Scientist: What is the target, and where does the binder sit on it?

Colleague: It is a nuclear transport factor 2 family protein from Alphaproteobacteria. The site lies mostly on beta strands, where hydrophobic side chains sit beside histidines and charged residues. A 70-residue minibinder meets it with helices 2 and 3.

Scientist: The target sequence is: MVSRRQTLIAAGAAMAAGPALGQSVAAPAVKPEHAKYAAEIAAAQACLDAFMTAFNARDIAAYEATFNFPHVRFASGKVTVINPGFHKPEMFTTGALSDWDHSAWQRRDVIHAGADKVHIDTRFARYRKDGSVIGGFDSIYIVTRQDGRWGIQGRSSFAP

The starting binder, our first working design, is: MSGKSFDELVREFKEGLRTKPPREFAPEADRLYDQMVAIAQREGDEEKFKQAFRLLIAMLMKLKEARRRS

Predicted complex (target, then binder):
Amino acid sequence: MVSRRQTLIAAGAAMAAGPALGQSVAAPAVKPEHAKYAAEIAAAQACLDAFMTAFNARDIAAYEATFNFPHVRFASGKVTVINPGFHKPEMFTTGALSDWDHSAWQRRDVIHAGADKVHIDTRFARYRKDGSVIGGFDSIYIVTRQDGRWGIQGRSSFAP
Amino acid sequence: MSGKSFDELVREFKEGLRTKPPREFAPEADRLYDQMVAIAQREGDEEKFKQAFRLLIAMLMKLKEARRRS
């Protein structure tokens, strides 16, 4: 006979513990209203994991492998159509990234999901080498299944 | 495939954005977007594709805000 008082272990306390400062949050649990597309959501969230890993590694080939092409970025009032080979190594050390060390996801909540498309409300922060925050940036990521493969097809971003 | 022109699809999308709750409109918006993109791609018209993309983002911003309030 098991005491019912012993079964109320605070799993919520473990769930309330955030990631270490400067690390990405994990993909959140799939909400009940999205349950029909749980597998598609998991695949789309995996694309965001791969995106952040590749970007932080400064690995252009791995970074572009997370995309579906043509990839569309809406930022700073411009819509840019991105094709393979667009990204150059200098991007990681110039302009908006000149003081950048790594980025981490702070929010990654599904807005809308379907059989071949998932829209994710995101925020990520950029950090300096000393751990100080450059800034936090909201975005919307559009992840699609194209030719049997999931990839990031577009994003609307406040990140310069 | 719809017989609607690109401009008719844009007008219908904008009207839905103005008049319908985002959660109700989102499935219709997704279909309208796909039709707009199909036309833009068939015509090789990048400016139409960019316009369709801007409308999709506007809808997603409204849907995001509606979810935040709930």

Colleague: Every structure and binding effect we discuss is inferred by computation rather than measured.

Scientist: How does a step with p.Lys50Phe and p.Leu56Tyr fare?

Colleague: It is inferior by the score. On binder helix 3, Lys50 rests against target Val79, while Leu56 just grazes target Ile142. Two aromatic rings may crowd this face, but the variant cannot be placed reliably, so neither mutation can be singled out.

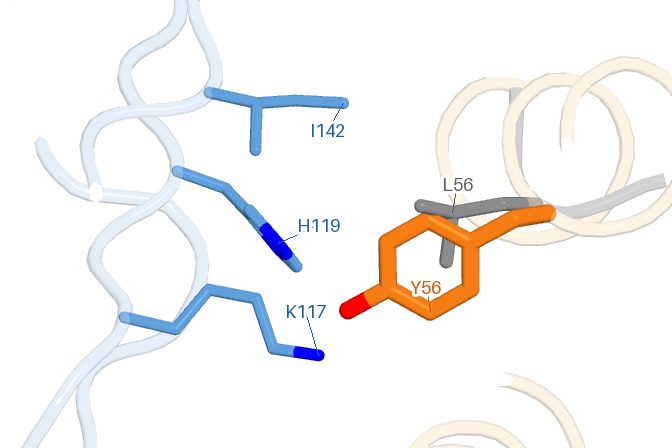
Binder p.Leu56Tyr, with the old side chain gray, the new one orange, and target Lys117, His119 and Ile142 blue. The close-ups each come from a single predicted structure, whose polar contacts are dashed; only those that persist from model to model count as bonds in the text.

Scientist: What about p.Ala26Gln with p.Lys64His?

Colleague: By the score, that pair is inferior. Binder Ala26, on helix 2, only brushes target His112, whereas binder Lys64 lies against target Ile111 and forms a salt bridge with target Asp121. A mostly neutral histidine would probably give up that bridge, though there is no dependable pose to check.

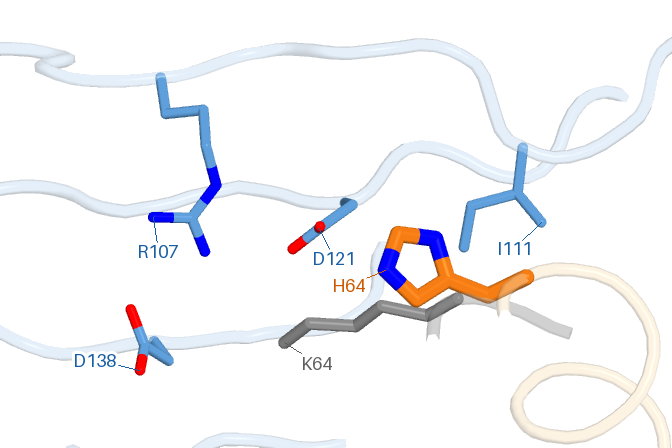
Binder p.Lys64His with target Arg107, Ile111, Asp121 and Asp138.

Scientist: And p.Arg54Trp with p.Leu60Phe?

Colleague: This too is inferior to the working design. Binder Arg54 touches target Val79, and binder Leu60 nestles among target His119, Ile140 and Ile142. A rigid ring might fit that space less well than leucine, but the variant's placement is uncertain and either mutation could be responsible.

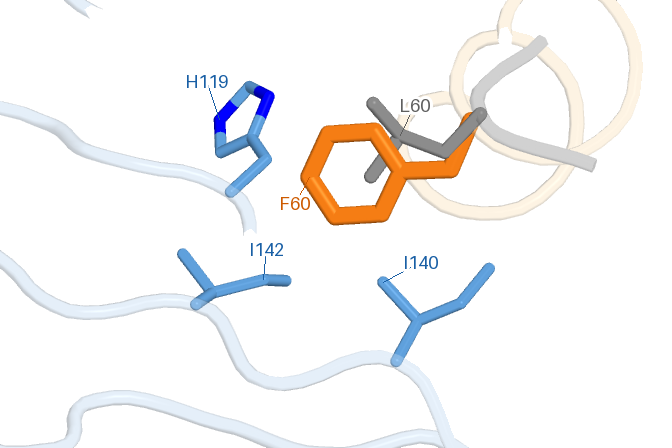
Binder p.Leu60Phe with target His119, Ile140 and Ile142.

Scientist: What happens with p.Lys64Thr and p.Arg67Leu?

Colleague: The result is inferior by the score. Both original binder residues contact target Ile111, and threonine cannot replace the lysine's salt bridge to target Asp121. Both variants lacking that lysine fall behind, which suggests its charge matters, although each has a second mutation and neither yields a trustworthy pose.

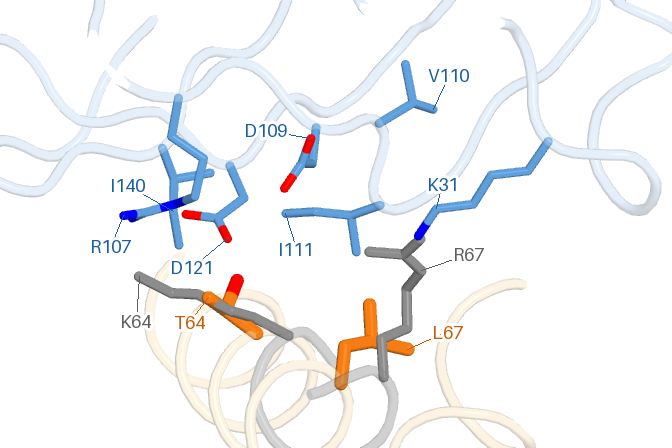
Binder p.Lys64Thr and p.Arg67Leu with target Arg107, Ile111 and Asp121.

Scientist: How do p.Glu46Tyr and p.Ile57Asn compare?

Colleague: They are about level by the score, so the working design stays. Binder Tyr46 leans on target Val81 as the glutamate does. Binder Asn57 trades isoleucine's packing against target Ser156 for a hydrogen bond and also touches target Phe74. That bond may compensate for the lost hydrophobic surface.

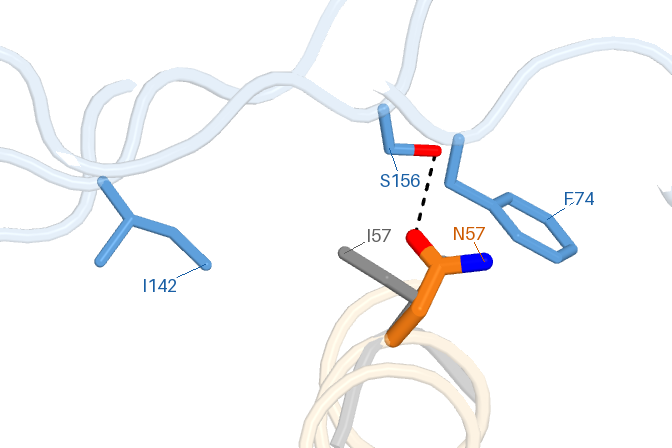
Binder p.Ile57Asn with target Phe74, Ile142 and Ser156.

Scientist: Suppose the step is p.Ala26His with p.Met61Leu?

Colleague: It is roughly equal by the score and is not kept. Binder His26 turns a glancing contact with target His112 into packing and a hydrogen bond, while binder Leu61 takes over methionine's contact with target Ile140. However, binder Leu63 loses target His112, so one contact may simply replace another.

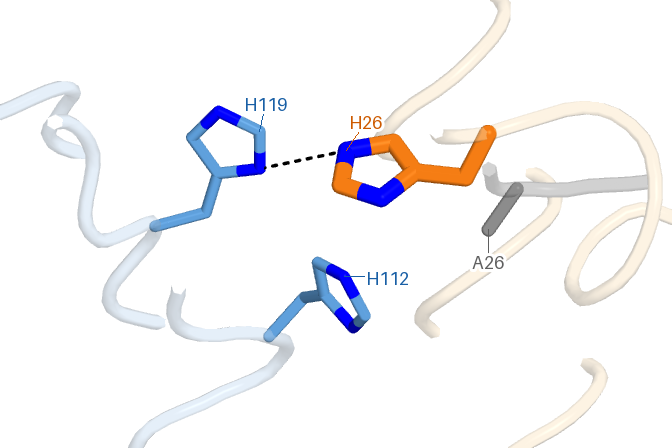
Binder p.Ala26His with target His112 and His119.

Scientist: What do p.Phe53Thr and p.Ile57Asp do together?

Colleague: They make a design that is inferior by the score. Binder Phe53 covers target Val72, Phe74 and Ile142, and binder Ile57 meets target Ser156. Burying an aspartate near this hydrophobic patch could be costly, because a charge must shed its water. Without a reliable pose, that remains a guess.

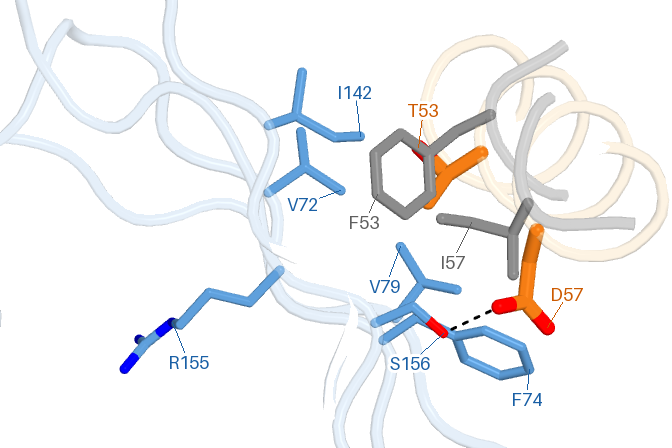
Binder p.Phe53Thr and p.Ile57Asp with target Val72, Phe74, Ile142 and Ser156.

Scientist: And p.Pro27Asp together with p.Phe53Thr?

Colleague: That pair is far superior by the score, and both mutations enter the working design. Binder Pro27 has no lasting target contact, but Asp27 hydrogen bonds to target His112. Nearby, binder Asp30 exchanges its salt bridge with target Lys117 for packing there and a hydrogen bond to target His119. Binder Thr53 keeps only target Val72. The new polar network may explain the gain, but this step does not separate the two mutations.

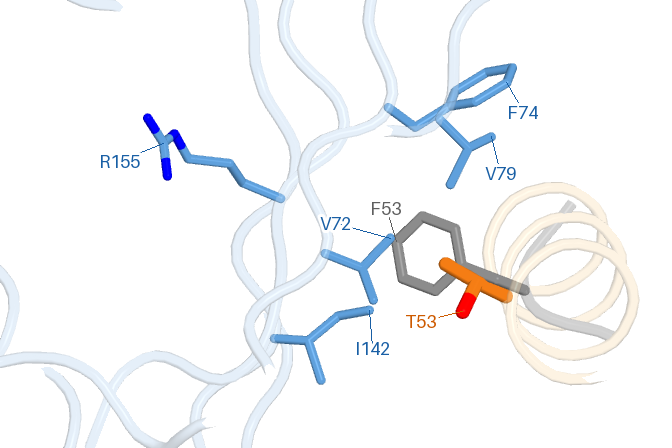
Binder p.Phe53Thr with target Val72, Phe74 and Ile142.

Scientist: From there, what about p.Phe49Met and p.Arg67His?

Colleague: By the score they are comparable, and neither is carried forward. Binder Phe49 rests on target Pro70 and Val72, while methionine merely skims target Val72 and Val81. Binder His67 loses arginine's salt bridge to target Glu33 but retains the packing and backbone hydrogen bond with target Ile111. Both positions seem to allow some variation.

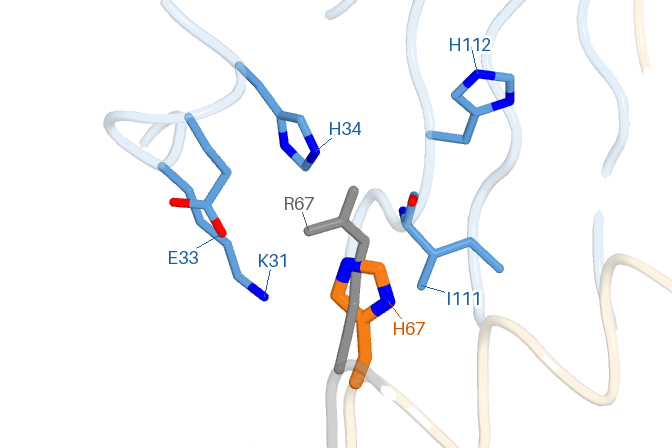
Binder p.Arg67His with target Lys31, Glu33 and Ile111.

Scientist: How does p.Asp30Tyr with p.Asp34Tyr turn out?

Colleague: Far inferior by the score. In the working design, binder Asp30 hydrogen bonds to target His119, and binder Asp34 pairs with the charge of target Lys117. Bulky neutral rings probably disrupt this arrangement on helix 2, though the prediction settles on no convincing pose.

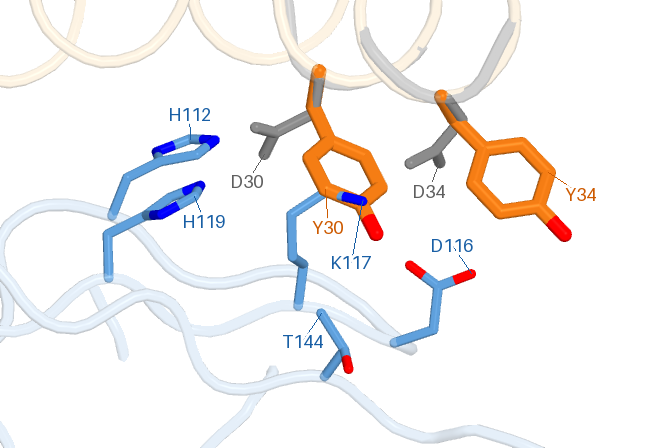
Binder p.Asp30Tyr and p.Asp34Tyr, overlaid on the earlier design's pose, with target Asp116, Lys117 and His119.

Scientist: What does p.Arg54Val do alone?

Colleague: It is far superior by the score and joins the working design. Binder Arg54 now lies against target Phe74, whereas valine settles against target Val79. Binder Glu46 also gains a hydrogen bond to target Asn83. A compact nonpolar side chain plausibly suits this hydrophobic strand surface better than a long charged one. Size may matter too, given the earlier pair containing tryptophan here.

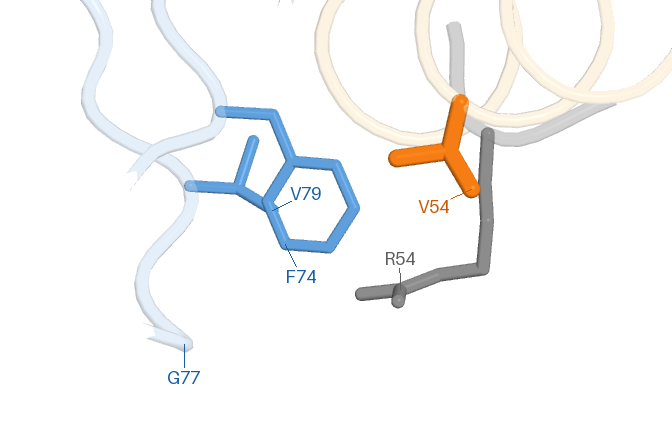
Binder p.Arg54Val with target Phe74, Gly77 and Val79.

Scientist: What of p.Asp34Arg with p.Thr53Trp?

Colleague: The step is far inferior by the score. Binder residue 34 switches its salt bridge from target Lys117 to target Asp116. Binder Trp53 reaches beyond target Val72 to target Ile142, Gln153 and Gly154, while binder Asp30 loses its hydrogen bond to target His119. The added contacts may come at the expense of helix 2's fit.

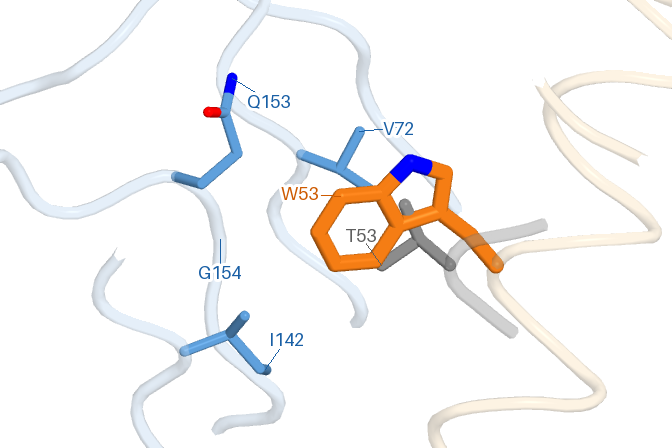
Binder p.Thr53Trp with target Val72, Ile142, Gln153 and Gly154.

Scientist: And p.Ile57Thr by itself?

Colleague: It is inferior by the score. Both binder side chains touch target Phe74 and Ser156, so the contacts do not explain the difference. Perhaps threonine offers less hydrophobic surface without supplying the hydrogen bond that asparagine makes here.

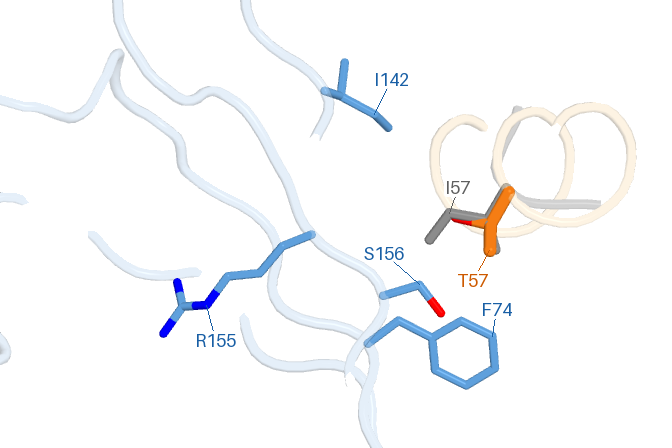
Binder p.Ile57Thr with target Phe74, Ile142 and Ser156.

Scientist: Where does p.Asp30Thr with p.Thr53Val stand?

Colleague: By the score, it is inferior to the working design. Binder Val53 meets target Val72 just as threonine does. Binder Thr30 touches target His112 and Lys117 but lacks aspartate's hydrogen bond to target His119. That loss is the likelier cause, though the pairing leaves it unproven.

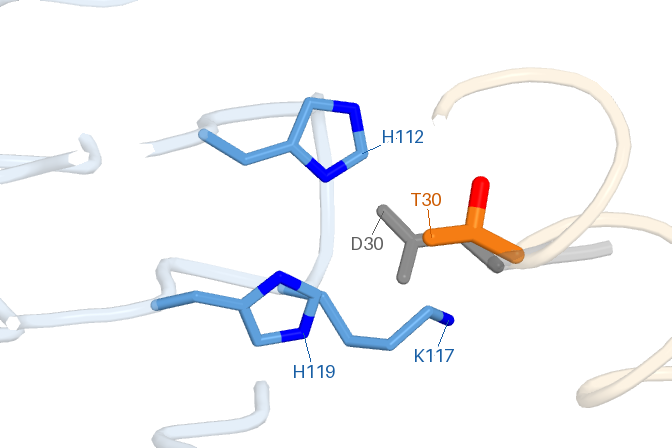
Binder p.Asp30Thr with target His112, Lys117 and His119.

Scientist: What if p.Thr53Trp is the only mutation?

Colleague: Then the design is far inferior by the score. Tryptophan keeps target Val72 and adds target Ile142 and Gly154, yet binder Tyr33 loses target Lys117, binder Glu46 loses target Asn83, and binder Phe49 loses target Pro70. The large ring appears to shift the rest of the interface, and it needs no partner mutation to do harm.

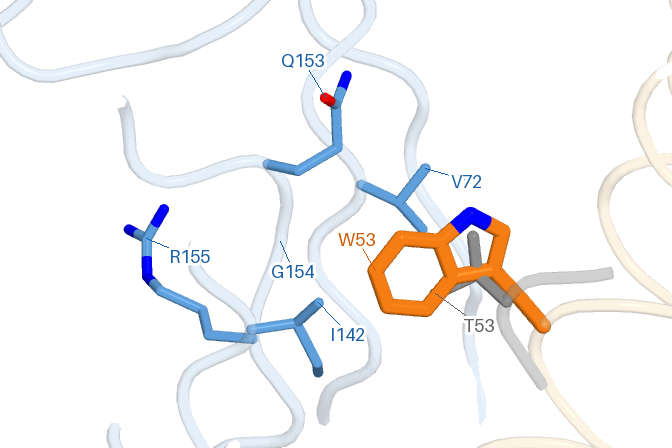
Binder p.Thr53Trp with target Val72, Ile142, Gly154 and Arg155.

Scientist: How about p.Val37Trp with p.Arg67Val?

Colleague: This pair is superior by the score, so the working design takes both. Binder Val37, on helix 2, makes no consistent target contact, while tryptophan reaches target Pro70, Val72 and Gln153. Binder Val67 gives up arginine's salt bridge and hydrogen bond, and only grazes target Lys31 and Ile111. The ring may help by filling unused space, but neither mutation is assessed alone.

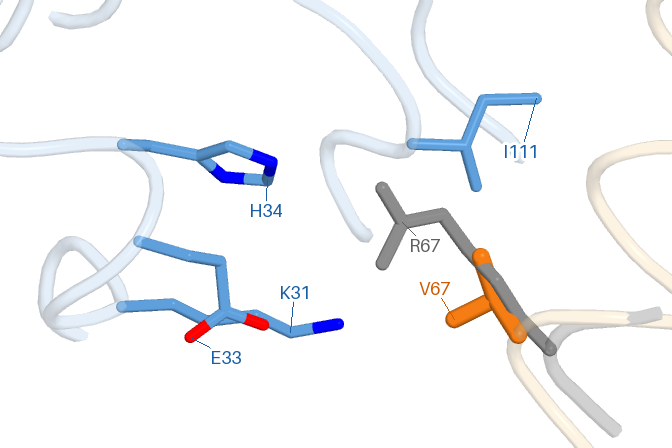
Binder p.Arg67Val with target Lys31, Glu33 and Ile111.

Scientist: And p.Asp30Leu?

Colleague: By the score it is far inferior, so aspartate stays. Leucine touches target His112 but loses the packing against target Lys117 and His119, along with the hydrogen bond to the latter. Binder Leu60 also slips off target Ile142. Since leucine and aspartate are similar in shape, this points to a need for the carboxylate.

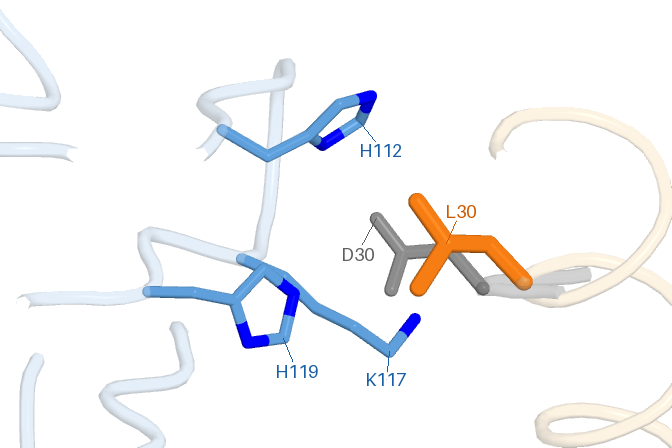
Binder p.Asp30Leu with target His112, Lys117 and His119.

Scientist: Which design is best overall?

Colleague: The one carrying p.Pro27Asp, p.Val37Trp, p.Phe53Thr, p.Arg54Val and p.Arg67Val. It is far superior to the start by the score, and its interface is predicted with confidence.

Its sequence is: MSGKSFDELVREFKEGLRTKPPREFADEADRLYDQMWAIAQREGDEEKFKQATVLLIAMLMKLKEAVRRS

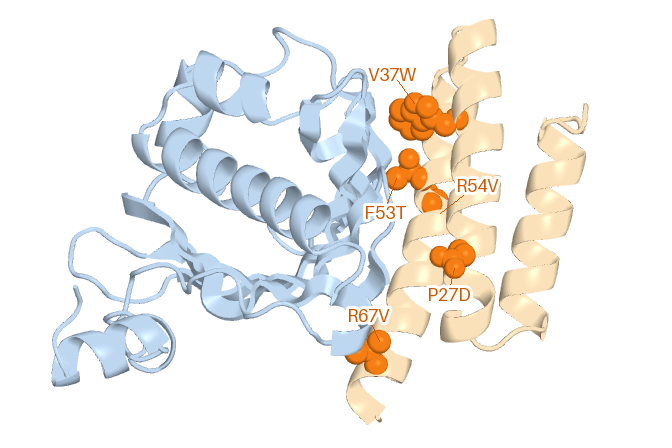
The whole final complex, with the target pale blue, the binder pale orange, and side chains that differ from the start as orange spheres.

Scientist: So what does this target want from a binder?

Colleague: On binder helix 2, the predictions favor short acidic side chains: Asp27 for target His112, Asp30 for target His119, and Asp34 for target Lys117. The evidence is most direct for Asp30. Farther along that helix there is room for Trp37, beside target Pro70 and Val72.

On binder helix 3, they favor compact Thr53 and Val54 against target Val72 and Val79, followed by hydrophobic binder Ile57 and Leu60 over target Phe74, Ile140 and Ile142. Binder Lys64 seems worth keeping for its salt bridge to target Asp121, while binder position 67 looks tolerant.

They disfavor replacing binder Asp30, putting tryptophan at binder position 53, or shrinking binder Ile57 to threonine. Paired mutations also caution, less firmly, against a negative charge at binder position 57 and aromatic rings at 50, 54, 56 and 60. Extra bulk is expected to help binding only where it fits without displacing the rest of the interface.